# Designing a Minibinder Against a Ferredoxin-Type Domain

A helical tryptophan, with a second tryptophan one turn away, marks the site on this 4Fe-4S ferredoxin-type domain-containing protein from Xanthomonadales. Two phenylalanines, several charged residues and a short loop lie nearby. Every structure and outcome here comes from computational prediction rather than experiment.

Target sequence: MRVCPDALDPETLFFALVKDDFAAARAARLDACSECNRCVEVCPSHIPLLDWFRWGKSESAERARADEARERFEARNARLARERAERAARRREVASPTALPVQTISHAEVLAAIARGRAKRGQRP

Starting binder, 76 residues: SNARRIVKGLSLEEAIEALLLELAREFERNPDGKMSFEDHRKELKRFYDEFDSGELSSKEDLIAAHNRIAAKIMQP

Predicted starting complex, target first:
Amino acid sequence: MRVCPDALDPETLFFALVKDDFAAARAARLDACSECNRCVEVCPSHIPLLDWFRWGKSESAERARADEARERFEARNARLARERAERAARRREVASPTALPVQTISHAEVLAAIARGRAKRGQRP
Amino acid sequence: SNARRIVKGLSLEEAIEALLLELAREFERNPDGKMSFEDHRKELKRFYDEFDSGELSSKEDLIAAHNRIAAKIMQP
């Protein structure tokens, strides 16, 4: 039945949700569902589509929030790991007096020294 | 009740899809039953998973599983 104002296919969405396949639900544009109820009113199958789509949208949003939280956590850990590595690199440089090879400044050496120095100055928790 | 009629002439994949739709209709038709939407959703996922894993591998297997779930839907 093609009465959805967002051109959604309700049976495709239903099967994706039954299978717990949120990649397929996203590909079928579940997030575009406005919950307008038109498909339910004209659906010859009388499936409880509103319950399924409401649950699906809520679950999809919850999974997206969890993914975002995990990404923020991983980004923080990666930043902290870089800061630890930079402190360790500074300790090695201090312990090695020849770590100041004359600054025939290759671009890579300048970037490495800038990263060590700027990370200390710009370091924030 | 009509699971056997529904699956007649269908492949197994067509049959599982037709039976999933019929269970959804039966749930809508039984609003006074004890089965919550969450329980209904979990039953349908379990049904599909049993088919997908090969645990349910014939039309008779699908009919039996459908009837078991339908009976739960109709419990007052």

The binder's helix 2 lies against target F14, F15, V18 and the S45–P48 loop. Its helix 3 covers the tryptophans, W52 and W55, and reaches target K19 and D20. Each trial changes the incumbent, the best binder so far, which is initially the starting design.

## Trial 1

Scoring of E17Q/R25Y/R41F places its predicted binding far below the incumbent's. Originally, binder E17 touches target F15, R25 hydrogen-bonds to target S45, and R41 lies against both tryptophans. The variant, with three charges removed, has no reliable pose, so contacts cannot explain the loss.

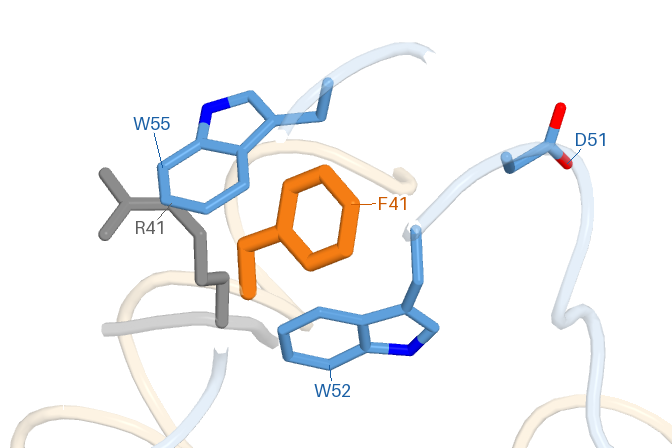
R41F beside target D51, W52 and W55, with the old side chain gray, the new one orange and target residues blue. Throughout, dashed lines are the polar contacts of just the one model drawn; some don't hold up in repeat predictions, and the text doesn't count them.

## Trial 2

What F37Y/E38I/R41H produces is much weaker predicted binding. In the incumbent, F37 and R41 both cover the target's tryptophans, while E38 grazes W55. Disturbing both main partners of these rings may be costly, but the modelled complex is too uncertain to tell.

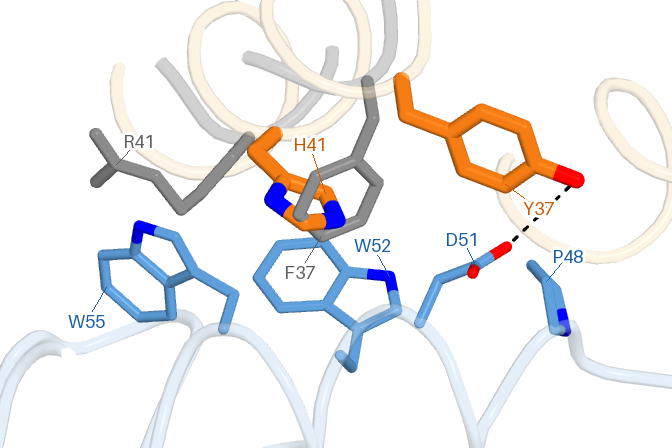
F37Y and R41H near target P48, D51, W52 and W55.

## Trial 3

For E28R/F37Y/R41F, the predicted outcome is a large loss of affinity. Binder residue 28 shifts from target P48 to H46. Y37 hydrogen-bonds to target D51 but leaves both tryptophans, although F41 still touches them. Binder K45 gains a salt bridge to target D20, yet the new polar bonds do not rescue the design.

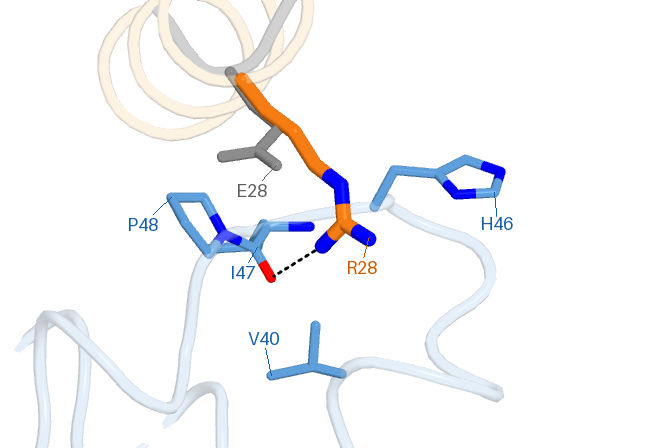
E28R beside target H46, I47 and P48.

## Trial 4

E17Y/A24W/R41L ranks far below the incumbent in predicted binding, with no dependable pose. The original residues meet target F15, F14 and the tryptophans, respectively. A tryptophan may not fit where the small binder A24 approaches F14, though that remains an inference.

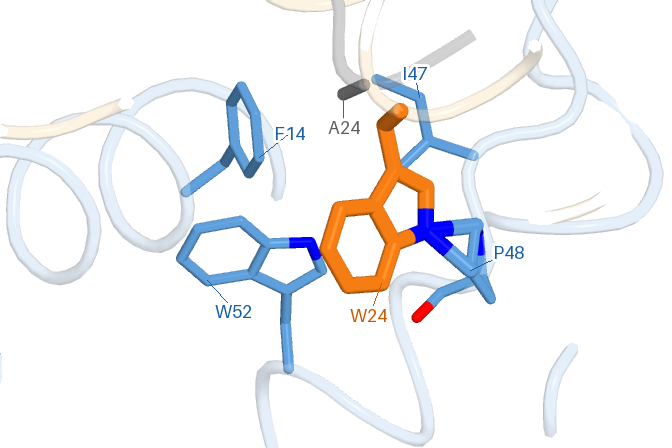
A24W near target F14, I47, P48 and W52.

## Trial 5

What K8R/K45R produces is tighter predicted binding, and it becomes the incumbent. Binder R45 keeps the lysine's contacts with target K19 and D20 and adds a salt bridge to D20, which suits arginine's broad, charged tip. Binder L20 also gains target F14, and H40 gains W52. Loop position 8 has no lasting target contact before or after, so K45R is the likelier contributor, although neither change is tested alone.

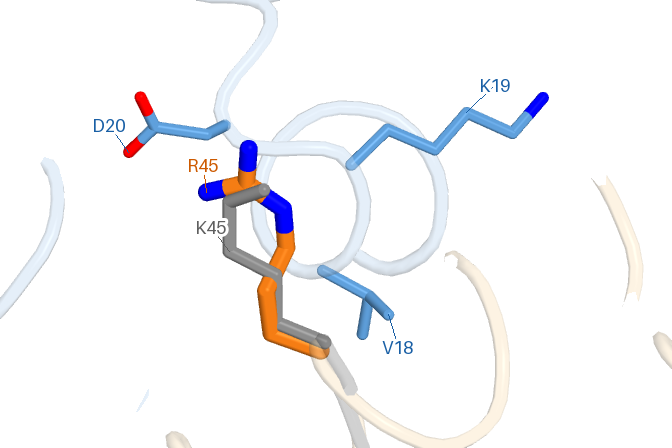
K45R beside target V18, K19 and D20.

## Trial 6

For R25K/E28R/F37L, the prediction is a steep drop in affinity. Binder K25 stays against target S45, while R28 trades P48 for a hydrogen bond to the target's P44 backbone. L37 keeps only target D51, suggesting that leucine cannot replace a flat ring against the tryptophans. The recently gained F14 and W52 contacts also vanish.

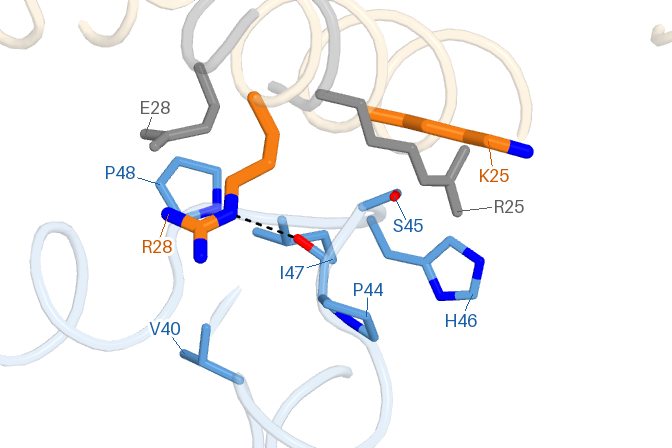
E28R and R25K along the target loop from P44 to P48.

## Trial 7

Scoring of L20W/L44M puts its predicted binding below the incumbent's. Binder W20 retains target F14, F15 and V18 and extends to K19, which binder R45 no longer touches. M44 preserves the leucine's contacts with target F14, V18 and W52. The larger ring reaches more residues but perhaps fits them less well.

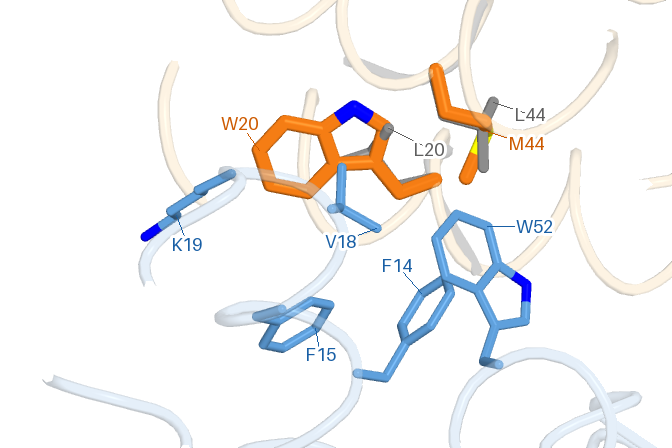
L20W and L44M against target F14, F15, V18, K19 and W52.

## Trial 8

What E17H/E28F/R41K produces is weaker modelled binding. Binder H17 keeps target F15 and adds a hydrogen bond to K19, F28 stays on P48, and K41 stays on the tryptophans. These contacts do not explain the decline, though lysine lacks the flat guanidinium group that lets arginine stack on aromatic rings.

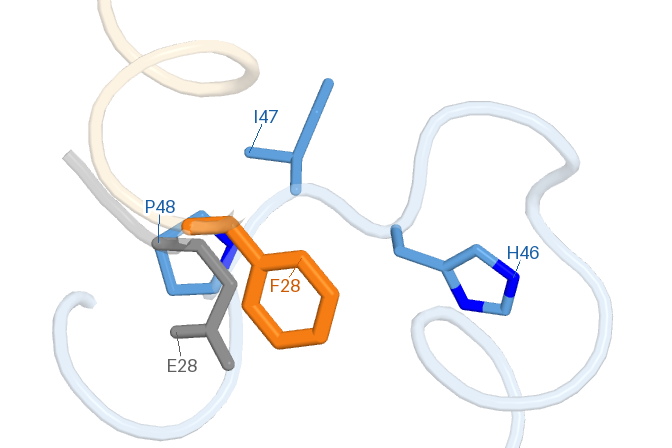
E28F beside target H46, I47 and P48.

## Trial 9

For L21R/R25G/E28N, the predicted outcome is a gain of affinity, making this the incumbent, with K8R/K45R retained. Binder L21 touches target E11, F14 and F15; its replacement forms a salt bridge with E11 and rests on F15 and I47. G25 only brushes the target loop, while N28 keeps P48 and hydrogen-bonds to the H46 backbone.

Arginine offers both a charge for the acid and a hydrocarbon stem for the nonpolar surface, and glycine may give the loop room. Together, these features appear to outweigh the loss of binder L20 and L44 from target F14, and of H40 from W52.

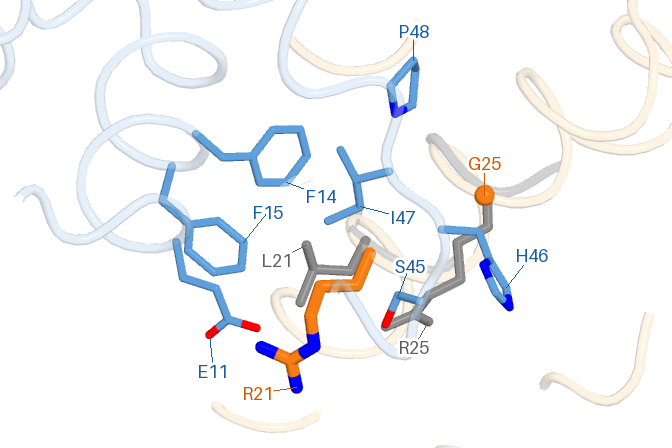
L21R and R25G near target E11, F14, F15 and the S45–P48 loop.

## Trial 10

L20P/F37M/L44P falls far below the incumbent in predicted binding. Binder P20 gives up target F15 and V18, P44 loses W52, and M37 leaves the tryptophans, touching P48 and D51. Proline lacks a backbone NH, so these changes probably distort both binding helices as well as stripping away nonpolar contact.

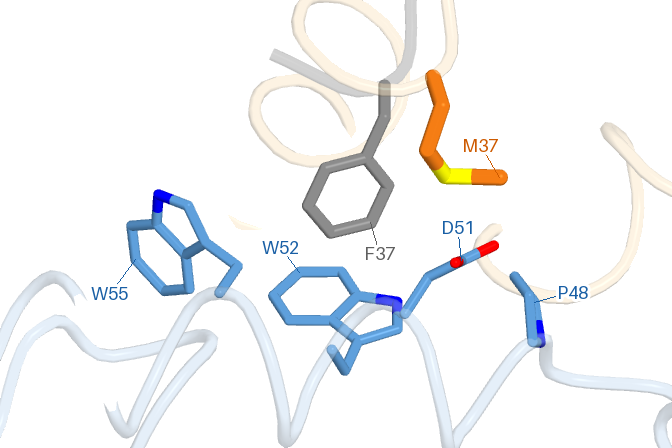
F37M near target P48, D51, W52 and W55.

## Trial 11

What E38D/Y48S/M74K produces is essentially unaltered predicted binding, so the incumbent stays. Binder D38 only skims target W55, and position 74 remains without steady contact. S48 replaces the tyrosine's packing against target K19 with a hydrogen bond, and binder D52 gains a salt bridge to that lysine. Polar contacts may compensate for the missing ring.

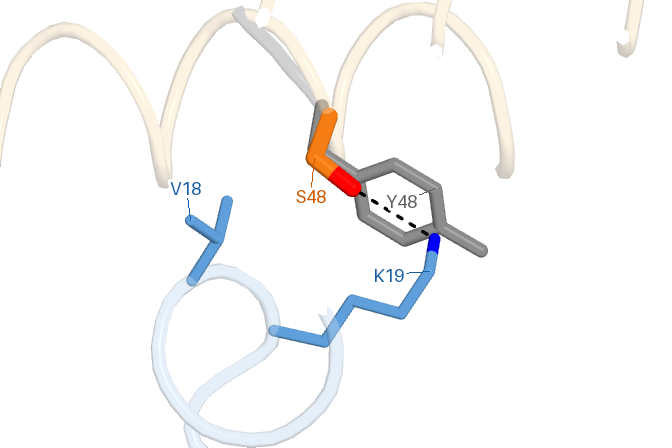
Y48S beside target V18 and K19.

## Trial 12

For L20V/R41L/R45L, the prediction is a loss of affinity. Binder V20 keeps target F15 and V18 and adds F14, while L41 still meets the tryptophans. L45 touches target V18, D20 and W55 but cannot form the salt bridge, one plausible cost. Binder A24 also loses target F14, and F37 loses W55.

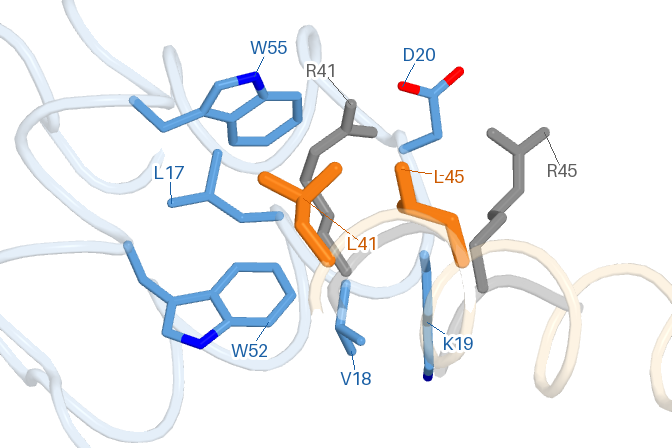
R45L and R41L near target V18, K19, D20, W52 and W55.

## Trial 13

Scoring of E17A/F37H/Y48L places its predicted binding beneath the incumbent's. Binder A17 keeps target F15, and L48 keeps K19 while adding V18. H37, however, leaves both tryptophans and scarcely reaches D51. Like tyrosine, this more polar ring seems a poor substitute for phenylalanine.

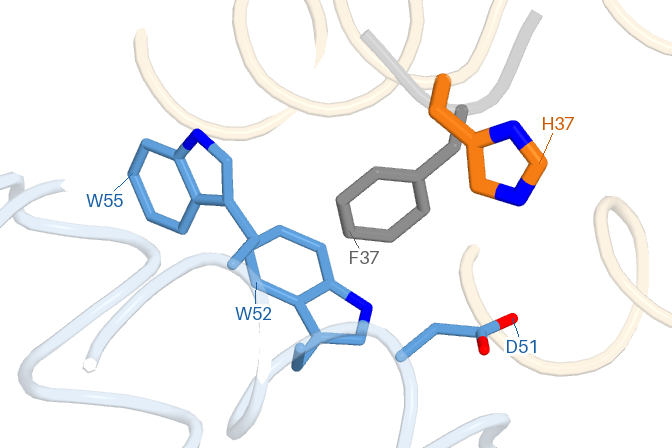
F37H near target D51, W52 and W55.

## Trial 14

What R21L/G25R/F51V produces is far weaker predicted binding. Binder L21 touches target E11, F14, F15 and I47 but loses the salt bridge, while R25 hydrogen-bonds to the S45 backbone. Two of these changes restore starting residues, so the result supports the R21/G25 pairing. However, F51V, which makes no steady target contact, could also harm the binder's fold.

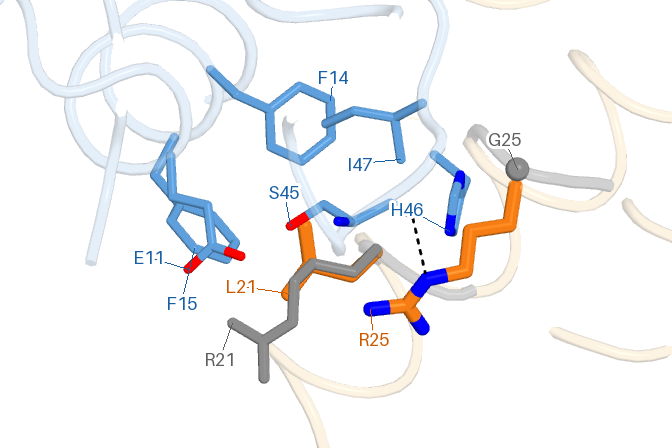
R21L and G25R near target E11, F14, F15, S45, H46 and I47.

## Trial 15

For E17P/A24L/F27I, the predicted outcome is a large loss of affinity. Binder P17 keeps target F15, L24 keeps F14 and I47, and I27 still grazes P48. The losses are next door: binder R21 leaves target I47, and N28 loses both H46 and P48. Extra bulk at 24 may push the loop away, while proline may bend helix 2.

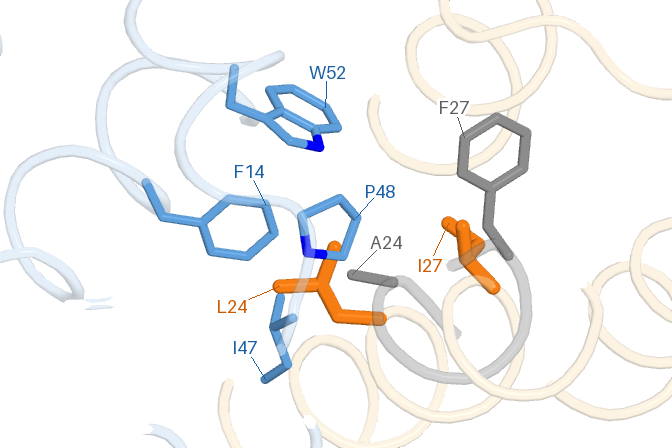
A24L and F27I near target F14, I47, P48 and W52.

## Trial 16

L20Y/A24E/L44M ranks below the incumbent in predicted binding. Binder Y20 adds target F14, while M44 loses V18. E24 extends to target P48 and hydrogen-bonds to W52, but places a charge among nonpolar groups. Again, enlarging residue 24 accompanies the loss of binder R21's I47 contact and N28's hold on the loop, suggesting crowding.

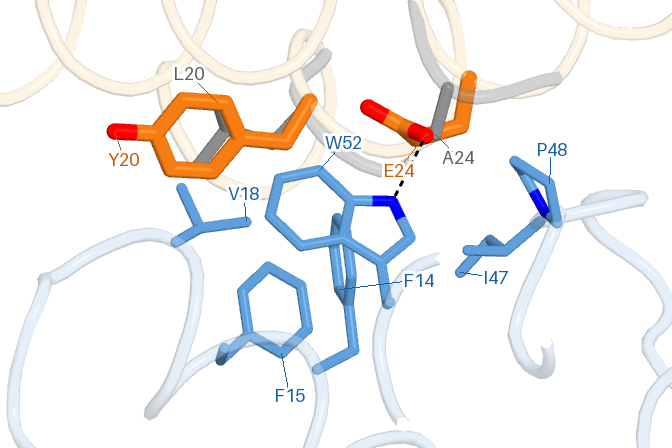
A24E and L20Y near target F14, F15, V18, I47, P48 and W52.

## What the target wants from a binder

The best design comes from trial 9 and carries K8R/L21R/R25G/E28N/K45R. Its interface is modelled with confidence, and its predicted binding is far better than the starting design's.

Final binder: SNARRIVRGLSLEEAIEALLRELAGEFNRNPDGKMSFEDHRKELRRFYDEFDSGELSSKEDLIAAHNRIAAKIMQP

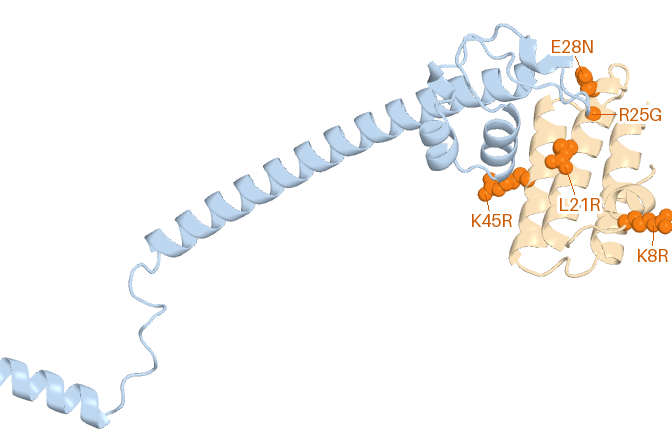
The final complex, with the target pale blue, the binder pale orange and side chains that differ from the start as orange spheres.

The predictions favor a nonpolar center bordered by matched polar contacts, though grouped changes leave each position's share uncertain. In the center, binder F37 and R41 present flat groups to target W52 and W55, L20 covers F15 and V18, and L44 covers V18 and W52. At the edges, binder arginines 21 and 45 pair with target E11 and D20. Near the target loop, compact residues fare best: binder A24 against F14 and I47, G25 beside S45, and N28 bonding to the H46 backbone. Binder E17 rests on target F15, while position 48, facing K19, appears to tolerate either tyrosine or serine.

The predictions argue against replacing binder F37 or R41, removing either salt bridge, enlarging residues 20 or 24, and putting proline in the binding helices. They give little reason to add a contact at the expense of those already holding the tryptophans and the loop.